Student: The target is 2-amino-4-hydroxy-6-hydroxymethyldihydropteridine pyrophosphokinase: MLYLIALGSNQRHQRLGPPRAVIAAAGQHLAARGLTLLDTSSTIGSRPVGPSQRSYANAAAIIETGLAPPALLALLKRIESEFGRRRGQAWSRRVLDLDIILWSGGAFASAEPDLVIPHPLMRERSFVLRPAAEIAGDWRDPLTGRTMAQLDARNRRPRKQGKKAPKRLDHETKRP

The starting design is this minibinder: HELTDEQYKEIDRLYAEFIKKVKKLLRKYKINSVTYDFYTEGVEVDADDGSQVEAFKKEHLKELKEFMKAVIKAM

This is the structural model for those sequences.
């Protein structure tokens, strides 16, 4: 079974360092847990301009595993927990986010665990679509019939929203 | 076939509605998961206790298959 997964970070790790280093380490942890990484994208991200600016990093990977979707989700959540959260916050954010985007077995839904494939928000998330298009550009979204490359190209078209200042994007919240 | 922005929005709306409905049904019937196979167009149902599976299939399986087909073919 093949899966397209998204990796994201917008939190510094105490030992690993900035989000790009978190993403690189996440790839190593996936392989160490017995997942076959068939391909990994380059890492996209922002450079901090000033000390108050938060950097982020995003990538995608194609994995091969015998795990069914709930078992893969459980494994991904264990890896996320190994990367920890920001210290000292009651509503702390995870250092690493791992999401299942597409699955070669079809569409999947469960309530417990809460898991839906295709990922319901992927079509609007440039930080998912861009790295996905790099390594899985010919993979199709079964809901639209479009490839990852086509969805990425559409999402990068100029938007007609007037001349407002750009909003910053959270890797968990996409702003089209 | 190029999809319009309105068609993309409609697909997103239909999928979100489908997700909400399916999750409620999975909880109601104590079903672990459902899988839609794109090649067979079949729905596989997984449950620890099969006592509610036949009721779920009888009442909702056709609707789920047709909904998934409709979402795929809406465009």
């Amino acid at each position: 079974m093949l899966y397209l997964i998204a990796l994201g970070s917008n939190q510094r790790h105490q030992r690993l360092g900035p989000p790009r280093a978190v993403i690189a380490a996440a790839g190593q942890h996936l392989a160490a847990r017995g997942l076959t990484l068939l391909d990994t994208s380059s890492t996209i991200g922002s450079r901090p301009v000033g000390p108050s600016q938060r950097s982020y990093a995003n990538a995608a990977a194609i994995i091969e595993t015998g795990l069914a979707p709930p078992a893969l989700l459980a494994l991904l959540k264990r890896i996320e927990s190994e990367f920890g959260r920001r210290r000292g916050q009651a509503w702390s954010r995870r250092v690493l986010d791992l999401d299942i985007i597409l699955w070669s077995g079809g569409a999947f839904a469960s309530a417990e665990p809460d898991l839906v494939i295709p990922h319901p928000l992927m079509r609007e998330r440039s930080f998912v679509l861009r790295p996905a298009a790099e390594i899985a550009g010919d993979w199709r979204d079964p809901l639209t019939g479009r490839t990852m490359a086509q969805l990425d190209a559409r999402n990068r078209r100029p938007r007609k929203q007037g001349k407002k200042a750009p909003k910053r994007l959270d890797h968990e919240t996409k702003r089209p | 076939h190029e999809l319009t922005d309105e068609q993309y929005k409609e697909i997103d709306r239909l999928y979100a509605e489908f997700i909400k409905k399916v999750k409620k049904l999975l909880r109601k019937y104590k079903i672990n998961s459902v899988t839609y196979d794109f090649y067979t167009e079949g729905v596989e149902v997984d449950a620890d206790d099969g006592s509610q599976v036949e009721a779920f299939k009888k009442e909702h399986l056709k609707e789920l298959k047709e909904f998934m087909k409709a979402v795929i073919k809406a465009m």

How does it sit?

Tutor: All structures and outcomes here are computed rather than measured, so real binding may differ. The binder's first helix lies across the target, with Y8, I11 and Y15 against a surface including L143, T144, L151 and P118. Binder D5, D12 and K23 form salt bridges, while V34 and Y36 pair their backbones with the target strand at A109 and A107. Residues numbered above 100 always belong to the target.

Student: What does R27→K + F38→I do?

Tutor: The pair is expected to reduce affinity, so we keep the start as the working design. Lysine touches target A111 as arginine does, but isoleucine retains only P142 from the loop phenylalanine's contacts with G106, A107 and P142. That lost coverage may matter, though the mutations aren't separated.

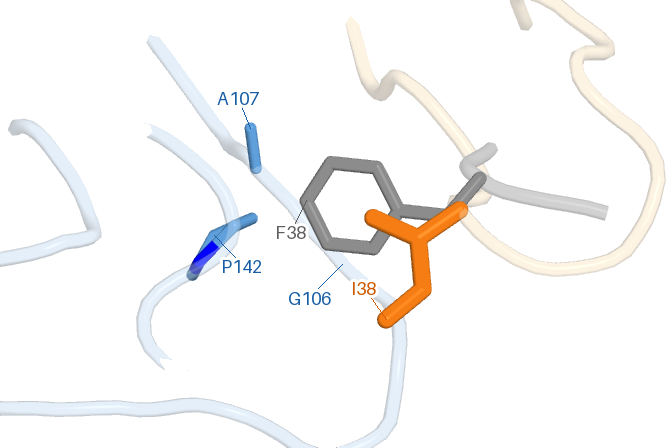
F38→I beside G106, A107 and P142, with the old side chain gray, the new one orange and target residues blue. The close-ups each come from a single predicted structure, whose polar contacts are dashed; the text follows the consensus of the predictions, so the two can differ.

Student: And H1→K?

Tutor: Predicted binding hardly moves, and H1 stays. Either residue hydrogen-bonds to target R146 through its backbone, which needs no particular side chain. Binder E2 gains a salt bridge with R157, to no evident benefit.

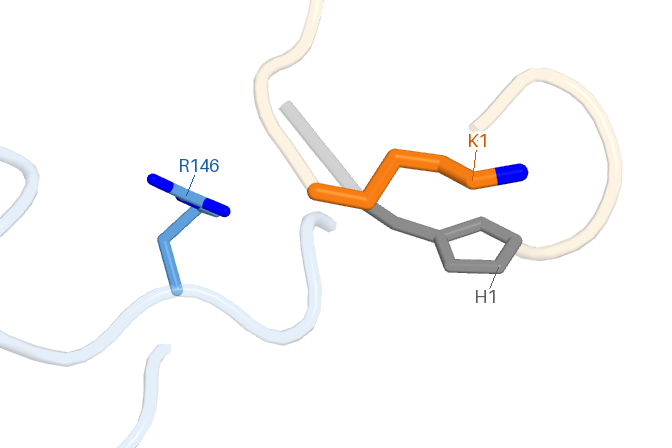
H1→K near target R146.

Student: What about Y15→F?

Tutor: It is computed to be unfavorable, so we keep tyrosine. The ring still rests against V116, P120 and L143, but loses its P118 contact and the hydrogen bonds to the backbone of I117 and P118. The hydroxyl probably anchors this helix residue to the target.

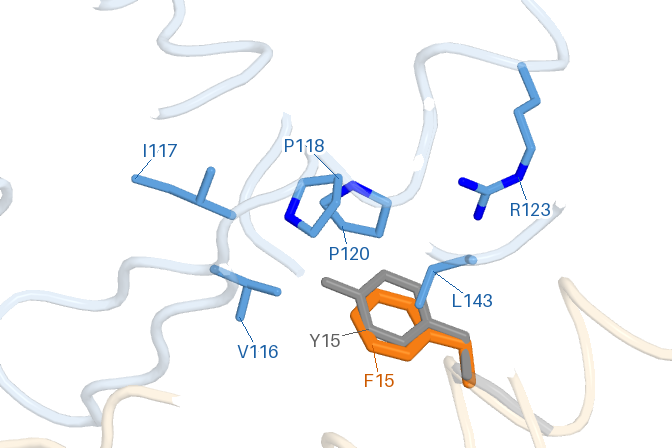
Y15→F among target V116, I117, P118, P120 and L143.

Student: How does Y8→A fare?

Tutor: This mutation is predicted to diminish binding and is dropped. Tyrosine spreads over T144, R146, L151 and R154, whereas alanine only grazes R154. Binder I11 and Y15 also lose contacts, suggesting that the large ring helps seat the helix.

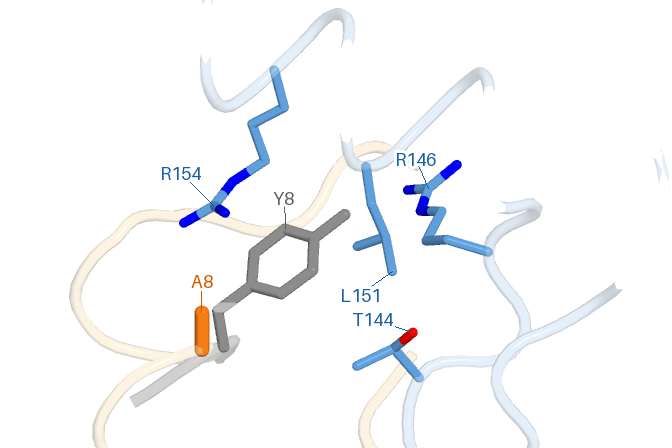
Y8→A with target T144, R146, L151 and R154.

Student: And K23→L, farther along that helix?

Tutor: Expected affinity is about the same, so K23 remains. Leucine preserves the contact with A111 but gives up the salt bridge to D114, which therefore seems dispensable.

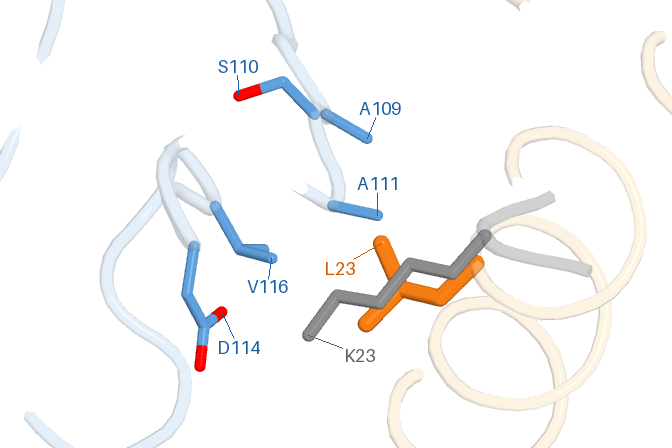
K23→L near target A111 and D114.

Student: What happens with I19→V?

Tutor: It is computed to be neutral, and we retain isoleucine. The shorter valine still meets V116 but no longer reaches P120, apparently at little cost.

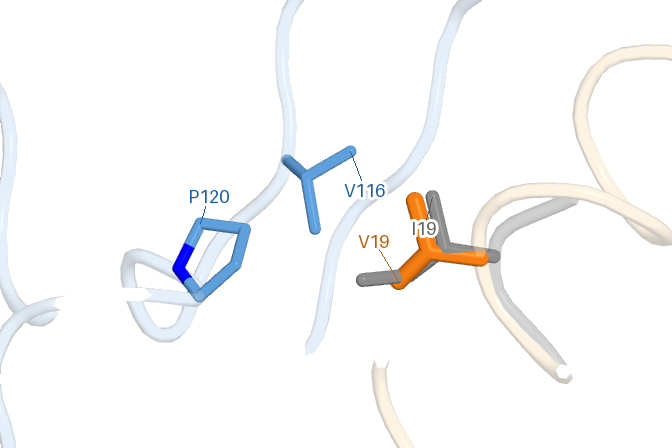
I19→V beside target V116 and P120.

Student: What about K9→A + G42→F?

Tutor: Together they are predicted to boost binding, and this variant becomes the working design. Neither the helix position 9 nor the loop position 42 touches the target consistently, before or after. Elsewhere, binder Y36 settles against A107 and F108, and F38 against L143, while L3 and I11 leave T144 and Y15 loses its bond to I117. The effect may be indirect, and neither mutation can be credited alone.

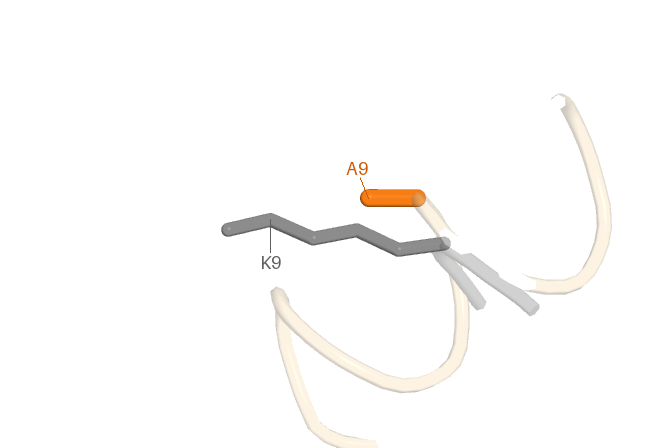
K9→A, with no target residue close enough to draw.

Student: How does D5→Y + F38→Y compare with that?

Tutor: It is expected to reduce affinity, so neither is adopted. Position 5 trades a salt bridge with R154 for contact with R159. Y38 lies against G106, A107 and P142 and hydrogen-bonds to the A107 backbone, but no longer meets L143. Binder Y36 loses its side-chain contacts with the strand too. Either mutation could be responsible.

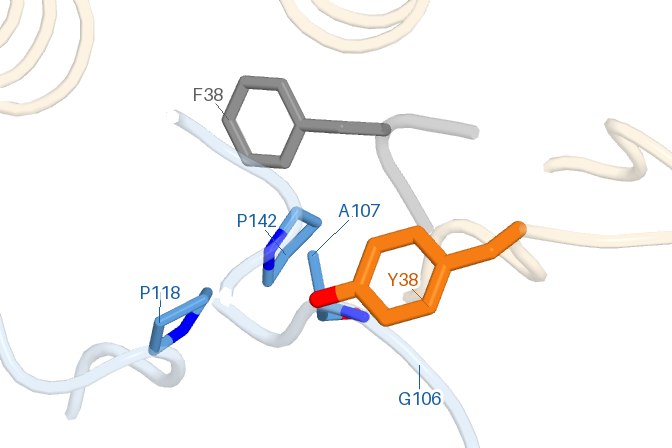
F38→Y near target G106, A107, P118 and P142, with the old binder laid onto the new pose.

Student: And Y8→E + M75→W?

Tutor: That combination is computed to be strongly unfavorable and is discarded. Glutamate forms salt bridges with R146 and R154 but gives up T144 and L151. At the binder's tail, tryptophan extends methionine's T144 contact to L143 and G145. The loss fits the alanine result, as though charge cannot replace the ring at position 8, but tryptophan may contribute.

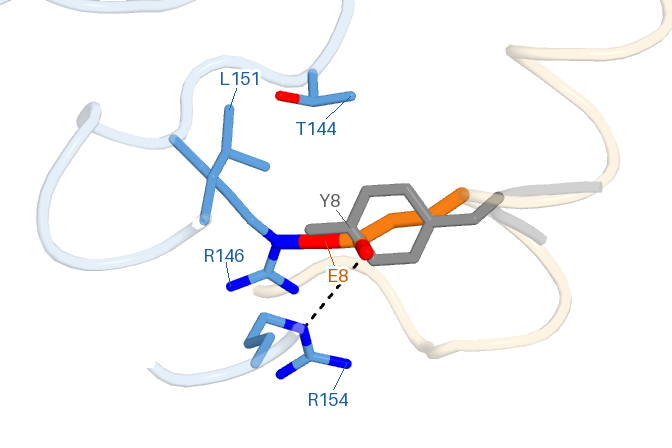
Y8→E with target T144, R146, L151 and R154.

Student: What does H60→F do?

Tutor: It is expected to enhance affinity, so it joins K9→A + G42→F in the working design. Neither residue at this second-helix position makes lasting contact with the target. Binder I11, L26 and F38 gain contacts with T144, A109 and A107 respectively, while Y8 and Y39 lose some. Phenylalanine might improve the binder's own packing, but the contacts don't establish a cause.

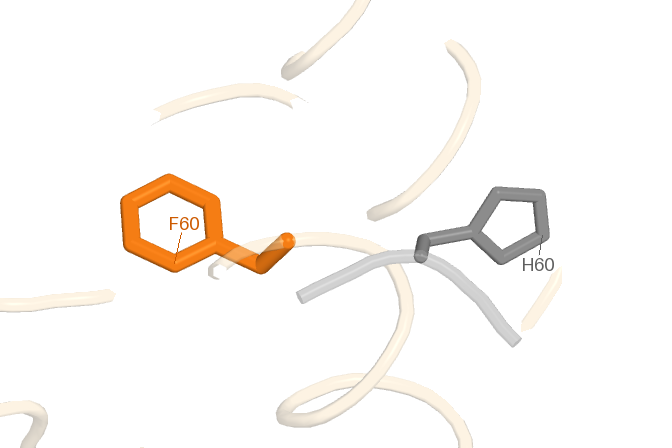
H60→F, with the old binder laid onto the new pose and no target residue close enough to draw.

Student: What about I19→Y?

Tutor: No real change in binding is predicted, so I19 stays. The ring keeps V116 and also reaches A109, so there appears to be room here but little reward for filling it.

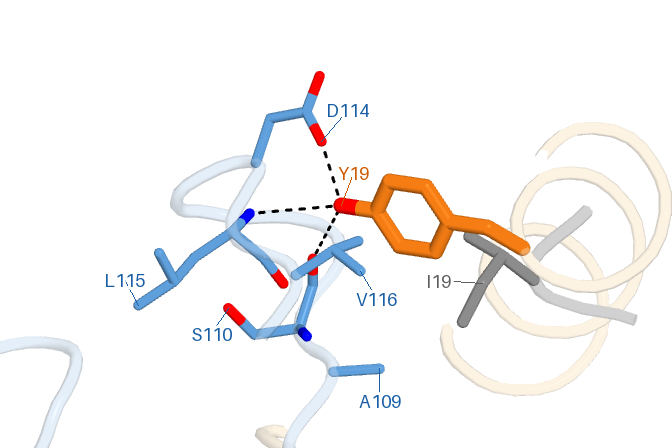
I19→Y near target A109 and V116.

Student: And I19→L?

Tutor: This too is computed to be neutral and isn't kept. Leucine meets V116 just as isoleucine does. Every side chain tried here preserves that contact, which may be all the position needs.

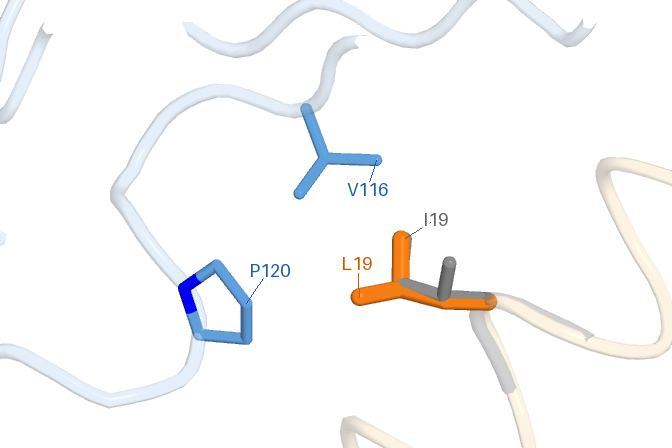
I19→L beside target V116 and P120.

Student: How about R27→Y?

Tutor: Affinity is expected to hold steady, and arginine remains. Both side chains lean on A111, a small nonpolar residue with no evident need for a charged partner.

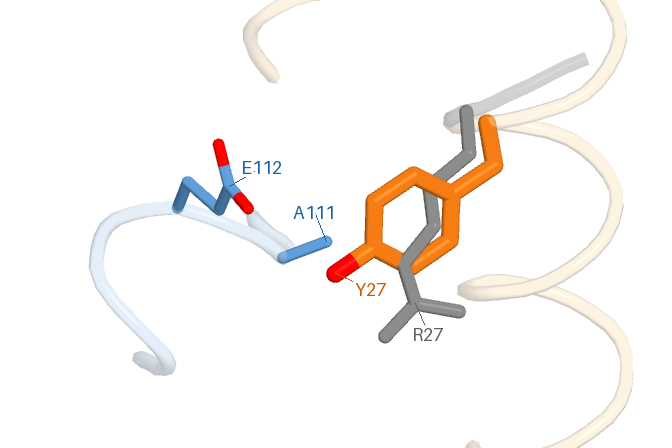
R27→Y near target A111 and E112.

Student: And E2→R + R27→V?

Tutor: The pair leaves predicted binding much as it is, and the working design stands. A salt bridge with target R157 gives way to neighboring positive charges, and valine scarcely reaches A111. Both contacts seem peripheral, perhaps because water and salt screen exposed charges and the A111 contact is small.

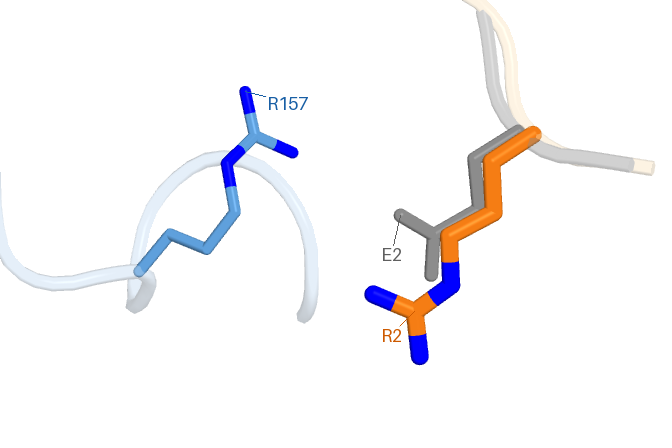
E2→R beside target R157.

Student: What does A55→E do?

Tutor: Its computed effect is negligible, so alanine stays. In this second-helix position, neither side chain has a regular partner on the target.

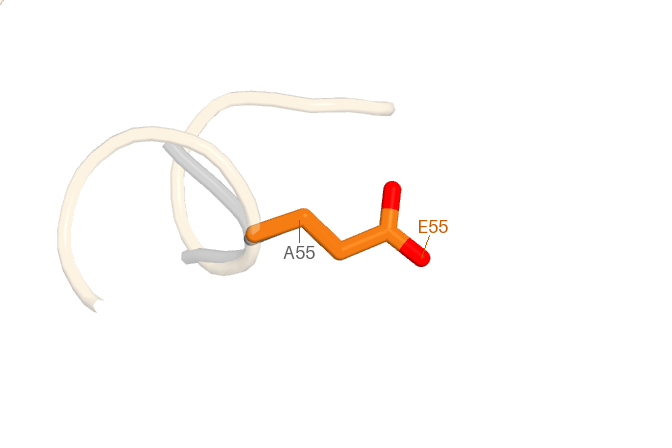
A55→E, with no target residue close enough to draw.

Student: And V34→W?

Tutor: It is predicted to diminish binding sharply, so we keep valine. Tryptophan preserves the backbone bond and packing with A109 and adds A107. However, binder I11, Y15 and K23 lose contacts with L143, P118 and A111 respectively. The bulky ring on the strand probably displaces the helix.

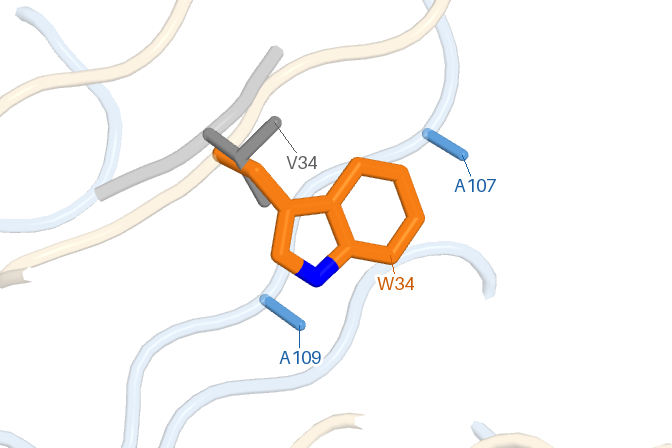
V34→W against target A107 and A109.

Student: Which design is best overall?

Tutor: The one carrying K9→A + G42→F + H60→F, whose predicted binding is far better than the start's, with a confidently modelled interface: HELTDEQYAEIDRLYAEFIKKVKKLLRKYKINSVTYDFYTEFVEVDADDGSQVEAFKKEFLKELKEFMKAVIKAM

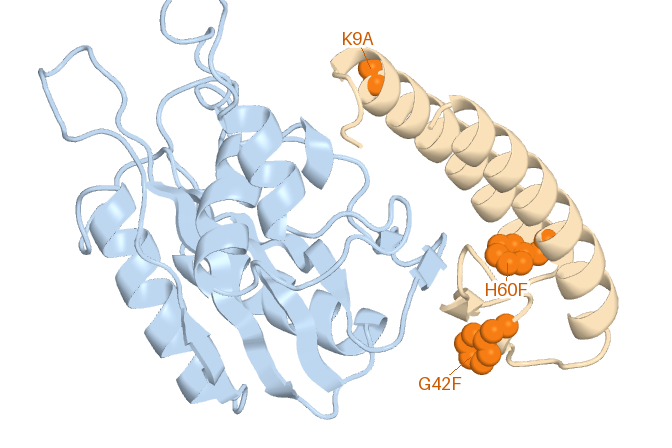
The whole final complex, target pale blue and binder pale orange, with side chains that differ from the start as orange spheres.

Student: So what does this target want from a binder?

Tutor: The predictions favor a helix with a large ring at position 8, against target L151 and R154, and tyrosine at 15, its hydroxyl reaching the P118 backbone. Beside it they favor a strand paired with A107 and A109, with a compact side chain such as valine at 34. Target L143 is covered by the binder's nonpolar I11, F38, F67, M68 and V71, and D12 pairs with R123. Phenylalanine looks the safer choice at 38, though its replacements come only alongside other mutations.

Positions 1, 19, 23 and 27 tolerate the substitutions tried, and the predicted gains come from positions outside the interface, including phenylalanine at 60. The models argue against stripping the ring from 8, removing the hydroxyl from 15 or crowding 34, and an added contact or salt bridge does not by itself raise expected affinity.